A proline at the start of a helix is the landmark of this site on the target, an ImmA/IrrE family metallo-endopeptidase (possibly a single domain of it). The site spans that helix, the loop before it and a second helical stretch near the end of the chain.

Target sequence: MNVKTLVETYKTANPFTLADNLGIEYHYVDFPDKLKGRIVVDDEEPIILLNESIKETPMKYFVMGHELKHALDHSDLLGYYSLCYGGKGKLEREANDFAEELMYYFQKEIA

The binder is a nanobody with this starting sequence: QVQLQESGGGLVQAGGSLRLSCAASGSGLTIASMGWYRQAPGKQRELVAVINIEGANYADSVKGRFTISRDNAKNTVYLQMDSLRPEDTAVYYCNAELWSRPDYGYWGQGTQVTVSS

The two are predicted to dock like this:
């Protein structure tokens, strides 16, 4: 599902509000490293995990958008980032591109 | 790669005004935040103002006198400096951070602001 369709359907580009509307669960956790976020699957449902370290920064919006793409379009394909050696390259670029476009709409929404 | 170009610095009398501009250029540019820092001789560089998706934040020393604004279409940030004081004299540096590189800031070369008494 593309960014424009999501924003038009739910009338917002706020990635946290989009997750709520889509019924996608998310939690803040304390990751021990530079990992900002990830997807896990519990009982066939994607769950977004965000690092506590970004909770009080504007980067939470970008990371949430990135993980939202994984939750919507990547969780059914992969069983978590194992599609190919270096699979992080393509799917991570897709997630970053999605997040960047979402931030473009979100910045206009709150301007 | 991002290039930042500051303009608008100069000499002004105390109580006067200046407006600084900083234009960001580069391909595929999506900027998470832009801001202004300043450095007076013999002092550490300090934050003046920053603007991001959550709004604007100011150093206490400039609140009520300086206003940061952003034109996203032009990837340009402005600093309106009113009621200038001699202690505002410094080199003012533009800063930008991209969404794709959250821990890496880009810096301009700086523009001199001199406030005479």
């Amino acid at each position: 599902m593309n960014v424009k369709t999501l924003v038009e359907t739910y009338k917002t580009a706020n990635p946290f509000t989009l997750a709520d509307n889509l019924g996608i669960e998310y939690h803040y956790v304390d990751f021990p490293d530079k990992l900002k976020g990830r997807i896990v699957v519990d009982d066939e449902e994607p769950i977004i995990l965000l690092n506590e370290s970004i909770k009080e920064t504007p980067m939470k919006y970008f990371v949430m958008g990135h993980e939202l793409k994984h939750a919507l379009d990547h969780s059914d394909l992969l069983g978590y980032y194992s599609l190919c050696y270096g699979g992080k390259g393509k799917l991570e670029r897709e997630a970053n591109d999605f997040a960047e476009e979402l931030m473009y709409y979100f910045q206009k929404e709150i301007a | 790669q991002v290039q930042l170009q500051e303009s608008g610095g100069g000499l002004v009398q105390a109580g006067g005004s200046l407006r600084l501009s900083c234009a960001a250029s580069g391909s595929g540019l999506t900027i998470a935040s832009m801001g202004w820092y300043r450095q007076a001789p013999g002092k550490q560089r300090e934050l003046v103002a920053v603007i991001n998706i959550e709004g604007a934040n100011y150093a206490d020393s400039v609140k009520g006198r300086f206003t940061i604004s952003r034109d996203n279409a032009k990837n340009t940030v402005y600093l309106q400096m009113d009621s200038l004081r001699p202690e505002d004299t410094a080199v003012y540096y533009c800063n930008a951070e991209l969404w794709s590189r959250p821990d890496y800031g880009y810096w301009g070369q700086g523009t001199q602001v001199t406030v005479s008494s």

Residues are numbered sequentially along each chain, not by an antibody scheme, making the landmark the target's Pro58. All structures and binding effects here come from computation rather than measurement. Each candidate is made from the current lead, initially the starting nanobody, and compared with it.

## Candidate 1

Q: The binder's Glu54, in CDR2, lies against the target's Pro58 and Tyr61 and forms a salt bridge with its Lys60. What does E54K do?

A: The candidate ranks worse, and the model cannot place it reliably. Reversing the charge probably turns attraction to the target's Lys60 into repulsion.

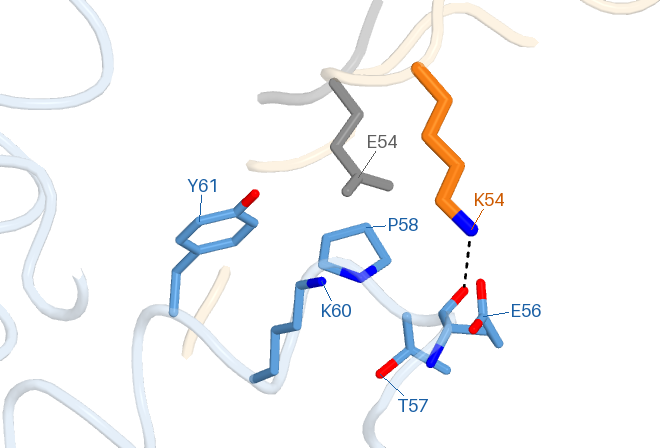
E54K, with the old side chain in gray, the new one in orange and target residues, including Pro58, Lys60 and Tyr61, in blue. Dashes in these pictures mark polar contacts in a single prediction; the text follows the consensus of the predictions, so the two can differ.

## Candidate 2

Q: In the binder's CDR3, Ser100 grazes target Glu100, and Pro102 rests on target Met59. How does S100G/P102A fare?

A: It underperforms in silico, with no dependable docking position. Adding glycine and removing proline may both loosen the loop, but their effects cannot be separated here.

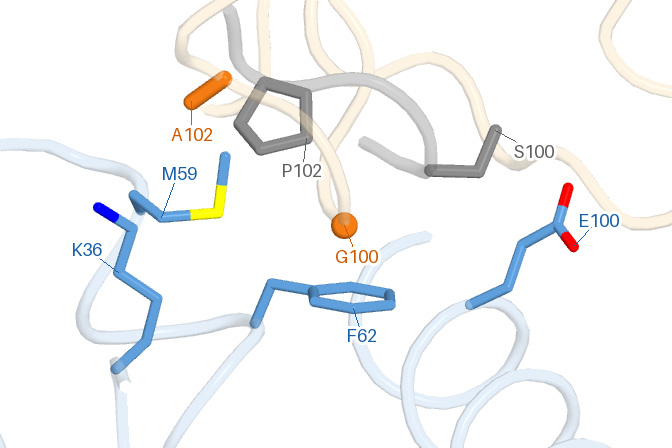
S100G/P102A beside the target's Met59, Phe62 and Glu100.

## Candidate 3

Q: The binder's Thr30, in CDR1, only brushes the target's Glu100. What follows from T30I?

A: The modelled interaction gets stronger, and T30I is carried forward. Ile30 packs against the target's Glu100 and Tyr104, suggesting that a larger, nonpolar side chain covers this helix surface better. Elsewhere, binder Trp99 gains contact with target Gln107, while binder Asn52 leaves target Pro58.

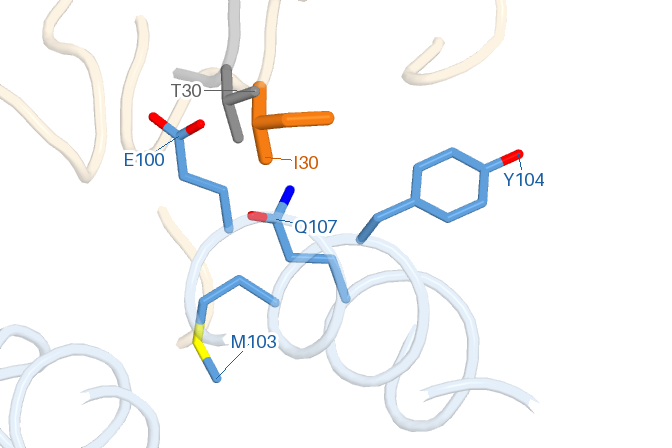
T30I with the target's Glu100, Met103, Tyr104 and Gln107.

## Candidate 4

Q: The binder's Ile31, in CDR1, makes a backbone hydrogen bond to target Gln107. Its Trp99, in CDR3, also hydrogen-bonds to Gln107 and sits against the target's Pro58, Phe62, Met103 and Gln107. What happens with I31T/W99M?

A: This candidate is far less likely to bind, by the model, and has no convincing pose. Losing the broad tryptophan ring is a plausible cause, though the threonine could also contribute.

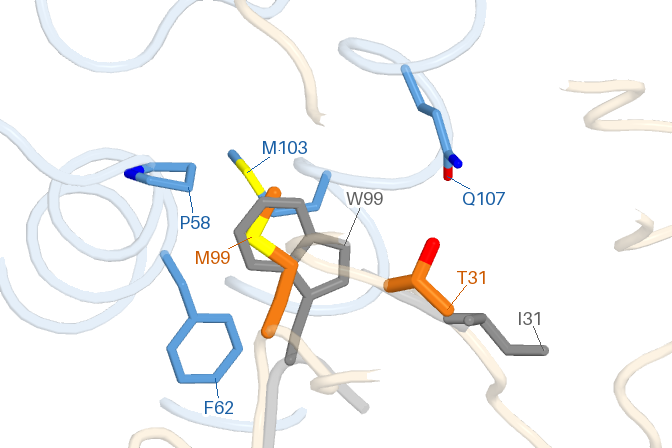
I31T/W99M among the target's Pro58, Phe62, Met103 and Gln107.

## Candidate 5

Q: In the current lead, binder Ser100 touches and hydrogen-bonds to target Glu100, while binder Pro102 still meets target Met59. What is the effect of S100R/P102R?

A: The pair is predicted to be neutral and is not kept. Arg100 forms salt bridges with the target's Asp97 and Glu100, lies along its Asn96 and Asp97, and hydrogen-bonds to the Asn96 backbone. Binder Asn52 returns to target Pro58, but Arg102 finds no lasting partner. Gains and losses may cancel.

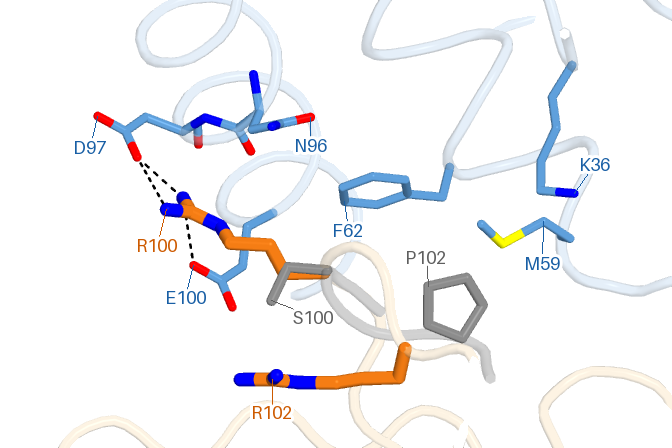
S100R/P102R with the target's Met59, Asn96, Asp97 and Glu100.

## Candidate 6

Q: The binder's Ile53, in CDR2, nestles among the target's Pro58, Phe106, Gln107 and Ile110. How does I53V compare?

A: It ranks far worse, and no reliable complex emerges. Valine is just one carbon smaller, so this largely hydrophobic patch seems to need the full reach of isoleucine.

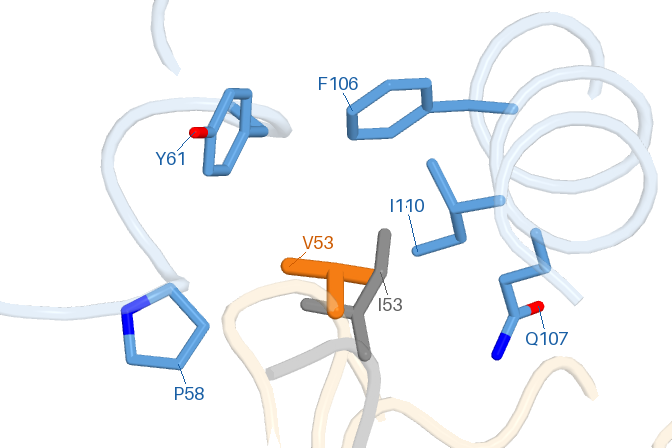
I53V with the target's Pro58, Tyr61, Phe106, Gln107 and Ile110.

## Candidate 7

Q: The binder's Trp99 spans the target's Pro58, Phe62, Met103 and Gln107, with a hydrogen bond to Gln107. What does W99V do?

A: The modelled interaction gets much weaker, leaving the binder's placement uncertain. This single mutation isolates position 99, where valine is presumably too small to bridge the two helices and offers no side-chain hydrogen bond.

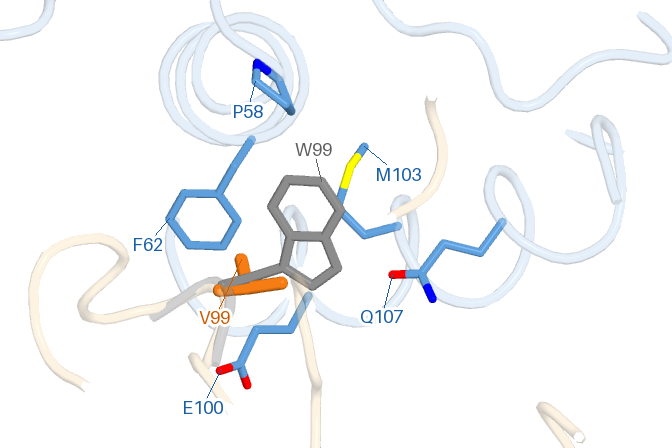
W99V laid onto the current lead's pose, with the target's Pro58, Phe62, Met103 and Gln107.

## Candidate 8

Q: The binder's Ala32, in CDR1, makes only glancing contact with target Gln107. How does A32H fare?

A: It is predicted to be strongly deleterious, and the model settles on no clear pose. A rigid, polar ring may fit poorly in the space available.

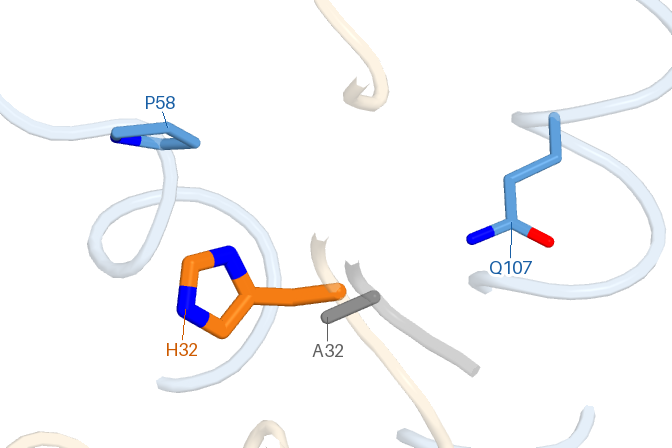
A32H near the target's Pro58 and Gln107.

## Candidate 9

Q: Binder Ala32 still sits at the fringe of target Gln107. What about A32M?

A: It ranks about the same, so the current lead stays. Met32 reaches the target's Pro58 and Met59, while binder Ile53 loses its contact with Pro58, perhaps an even trade. A flexible chain apparently fits where histidine's ring does not.

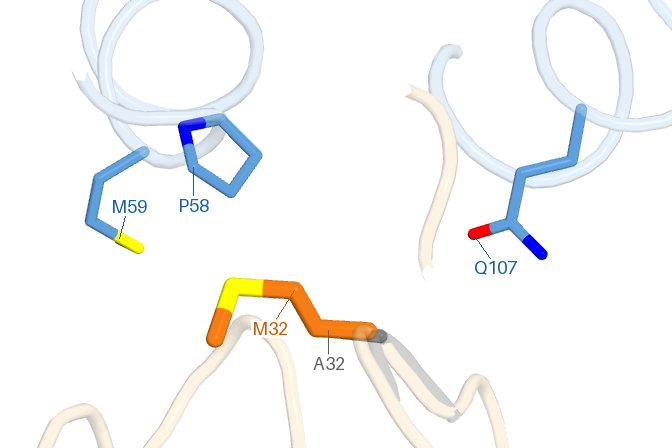
A32M near the target's Pro58, Met59 and Gln107.

## Candidate 10

Q: In the current lead, binder Glu54 rests on target Pro58, without its original salt bridge. What follows from E54M?

A: This candidate outperforms in silico and becomes the current lead. Met54 lies along the target's Glu56, Thr57 and Pro58, and binder Asn52 regains contact with Pro58. A long, uncharged chain probably suits a loop flanked by both acidic and basic groups.

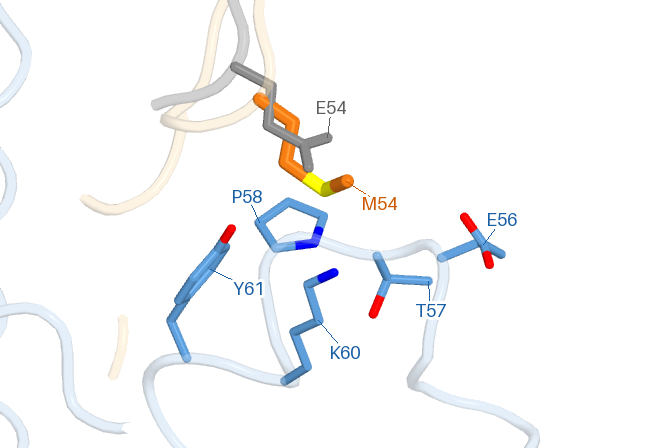
E54M with the target's Glu56, Thr57, Pro58 and Lys60.

## Candidate 11

Q: The binder's Ile30 sits against the target's Glu100 and Tyr104. What is the effect of I30L?

A: The nanobody is less likely to bind, by the model. Leu30 touches the same target residues, so the contacts do not explain the difference. Isoleucine's branching close to the backbone may matter.

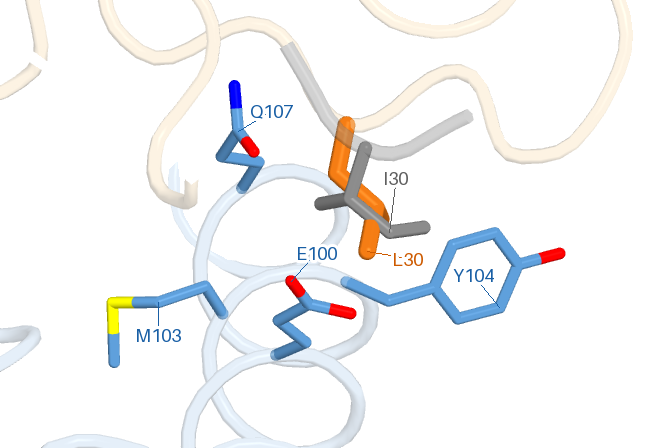
I30L with the target's Glu100, Met103, Tyr104 and Gln107.

## Candidate 12

Q: The binder's Met54 runs along the target's Glu56, Thr57 and Pro58. How does M54D compare?

A: It underperforms badly in silico and cannot be placed with confidence. Aspartate probably gives up methionine's packing while bringing a negative charge near the target's Glu56.

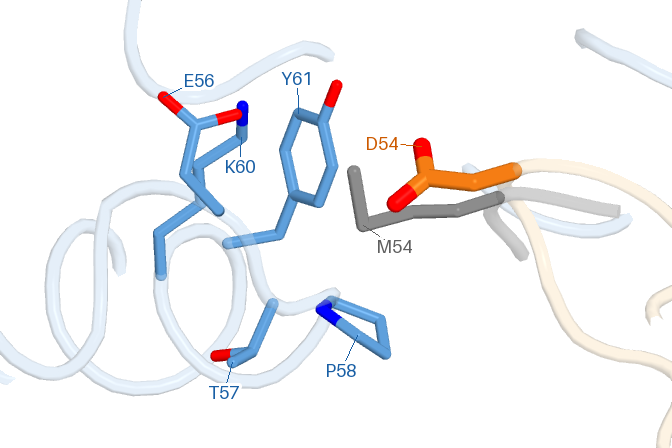
M54D with the target's Glu56, Thr57, Pro58 and Lys60.

## Candidate 13

Q: The binder's Leu29, in CDR1, has no consistent contact with the target. What does L29R do?

A: The mutation is predicted to be beneficial and joins the current lead. Arg29 forms salt bridges with the target's Asp97 and Glu100 and leans on the latter. Target Glu100 also gains a hydrogen bond from the backbone of binder Ile30 and loses the one from binder Ser100. The likely benefit is a positive charge within reach of this acidic patch.

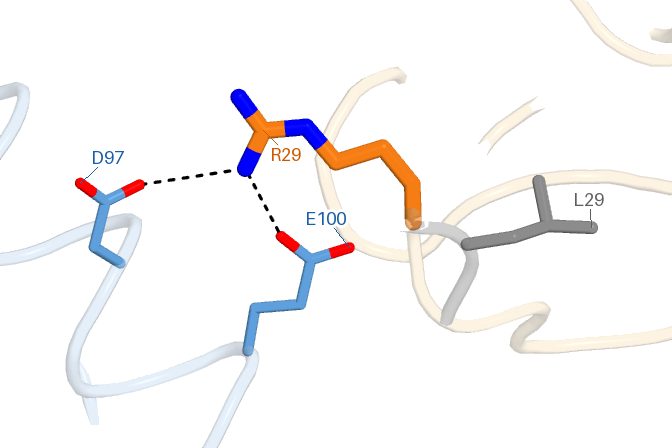
L29R with the target's Asp97 and Glu100.

## Candidate 14

Q: Binder Ser100 now only skims target Glu100. What happens with S100W?

A: The candidate ranks far worse and yields no trustworthy pose. Arginine was tolerated here in an earlier pair, so the trouble may be tryptophan's rigid bulk more than its length.

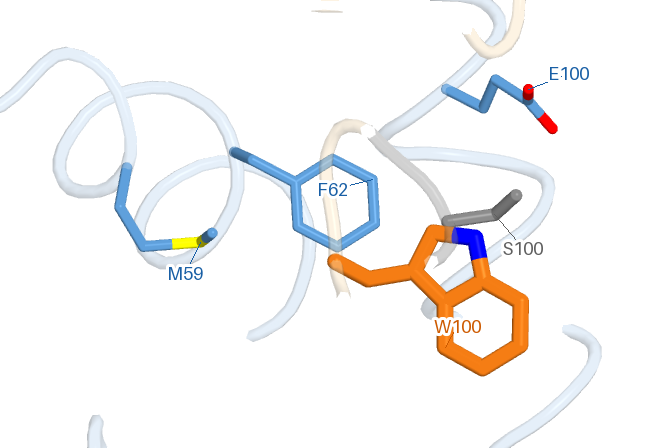
S100W laid onto the current lead's pose, with the target's Met59, Phe62 and Glu100.

## Candidate 15

Q: The binder's Ala32 and Ser100 lightly touch the target's Gln107 and Glu100, respectively. How does A32M/S100T fare?

A: The modelled interaction gets stronger, and both mutations are kept. Met32 contacts the target's Pro58 and Met59, and Thr100 its Phe62 and Glu100. Binder Trp99 picks up target Met59, while binder Ile31 loses its backbone hydrogen bond to target Gln107. The added packing probably outweighs that loss. A32M alone was neutral in an earlier lead and S100T is untested alone, so the credit belongs to the pair.

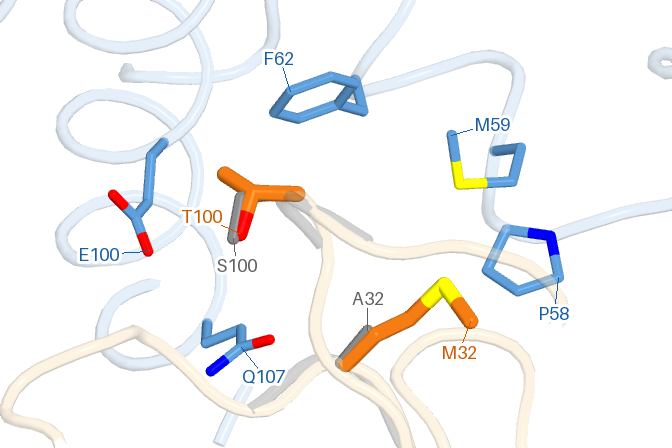
A32M/S100T with the target's Pro58, Met59, Phe62, Glu100 and Gln107.

## Candidate 16

Q: The binder's Ser33, in CDR1, makes no sustained contact with the target. What is the effect of S33E?

A: The modelled interaction is essentially unchanged, and the mutation is not kept. Glu33 does not engage the target either, which probably explains why its charge matters little.

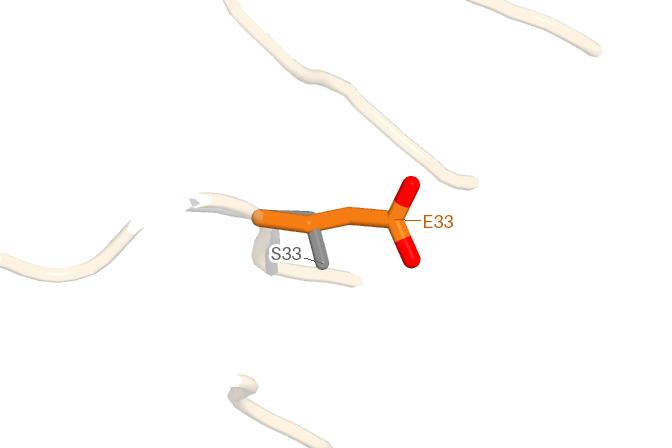
S33E, with no target residue close enough to be drawn.

## What this target wants

The best design carries L29R/T30I/A32M/E54M/S100T. It ranks far better than the starting nanobody, and its interface is predicted with confidence.

Its sequence: QVQLQESGGGLVQAGGSLRLSCAASGSGRIIMSMGWYRQAPGKQRELVAVINIMGANYADSVKGRFTISRDNAKNTVYLQMDSLRPEDTAVYYCNAELWTRPDYGYWGQGTQVTVSS

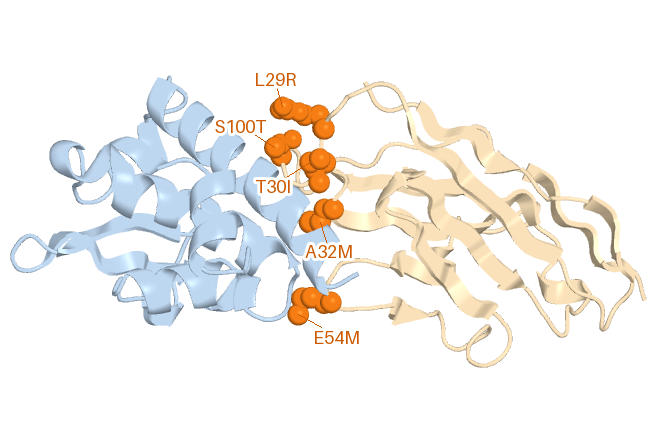
The whole final complex, with the target in pale blue, the binder in pale orange and the side chains that differ from the start as orange spheres.

The predictions favor a hydrophobic center built on the binder's Trp99 and Ile53. The large aromatic ring of Trp99 covers the target's Pro58, Met59, Phe62, Met103 and Gln107 and hydrogen-bonds to Gln107. Ile53 fits among the target's Pro58, Tyr61, Phe106, Gln107 and Ile110.

Around this center, the model prefers uncharged side chains that add packing: isoleucine at binder position 30 against target Glu100 and Tyr104, and methionine at binder position 54 along the loop leading into Pro58. Flexible Met32 and compact Thr100 are favored together, and the binder's Asn52 and Pro102 round out the contacts with target Pro58 and Met59, respectively. Positive charge is favored at binder position 29, where arginine keeps its salt bridge with target Glu100 in the best design.

The predictions argue against shrinking the binder's Trp99 or Ile53, placing histidine at 32 or tryptophan at 100, or putting lysine or aspartate at 54. They also disfavor S100G/P102A in CDR3 and even the conservative I30L, which suggests that side-chain shape matters on this surface as well as hydrophobicity.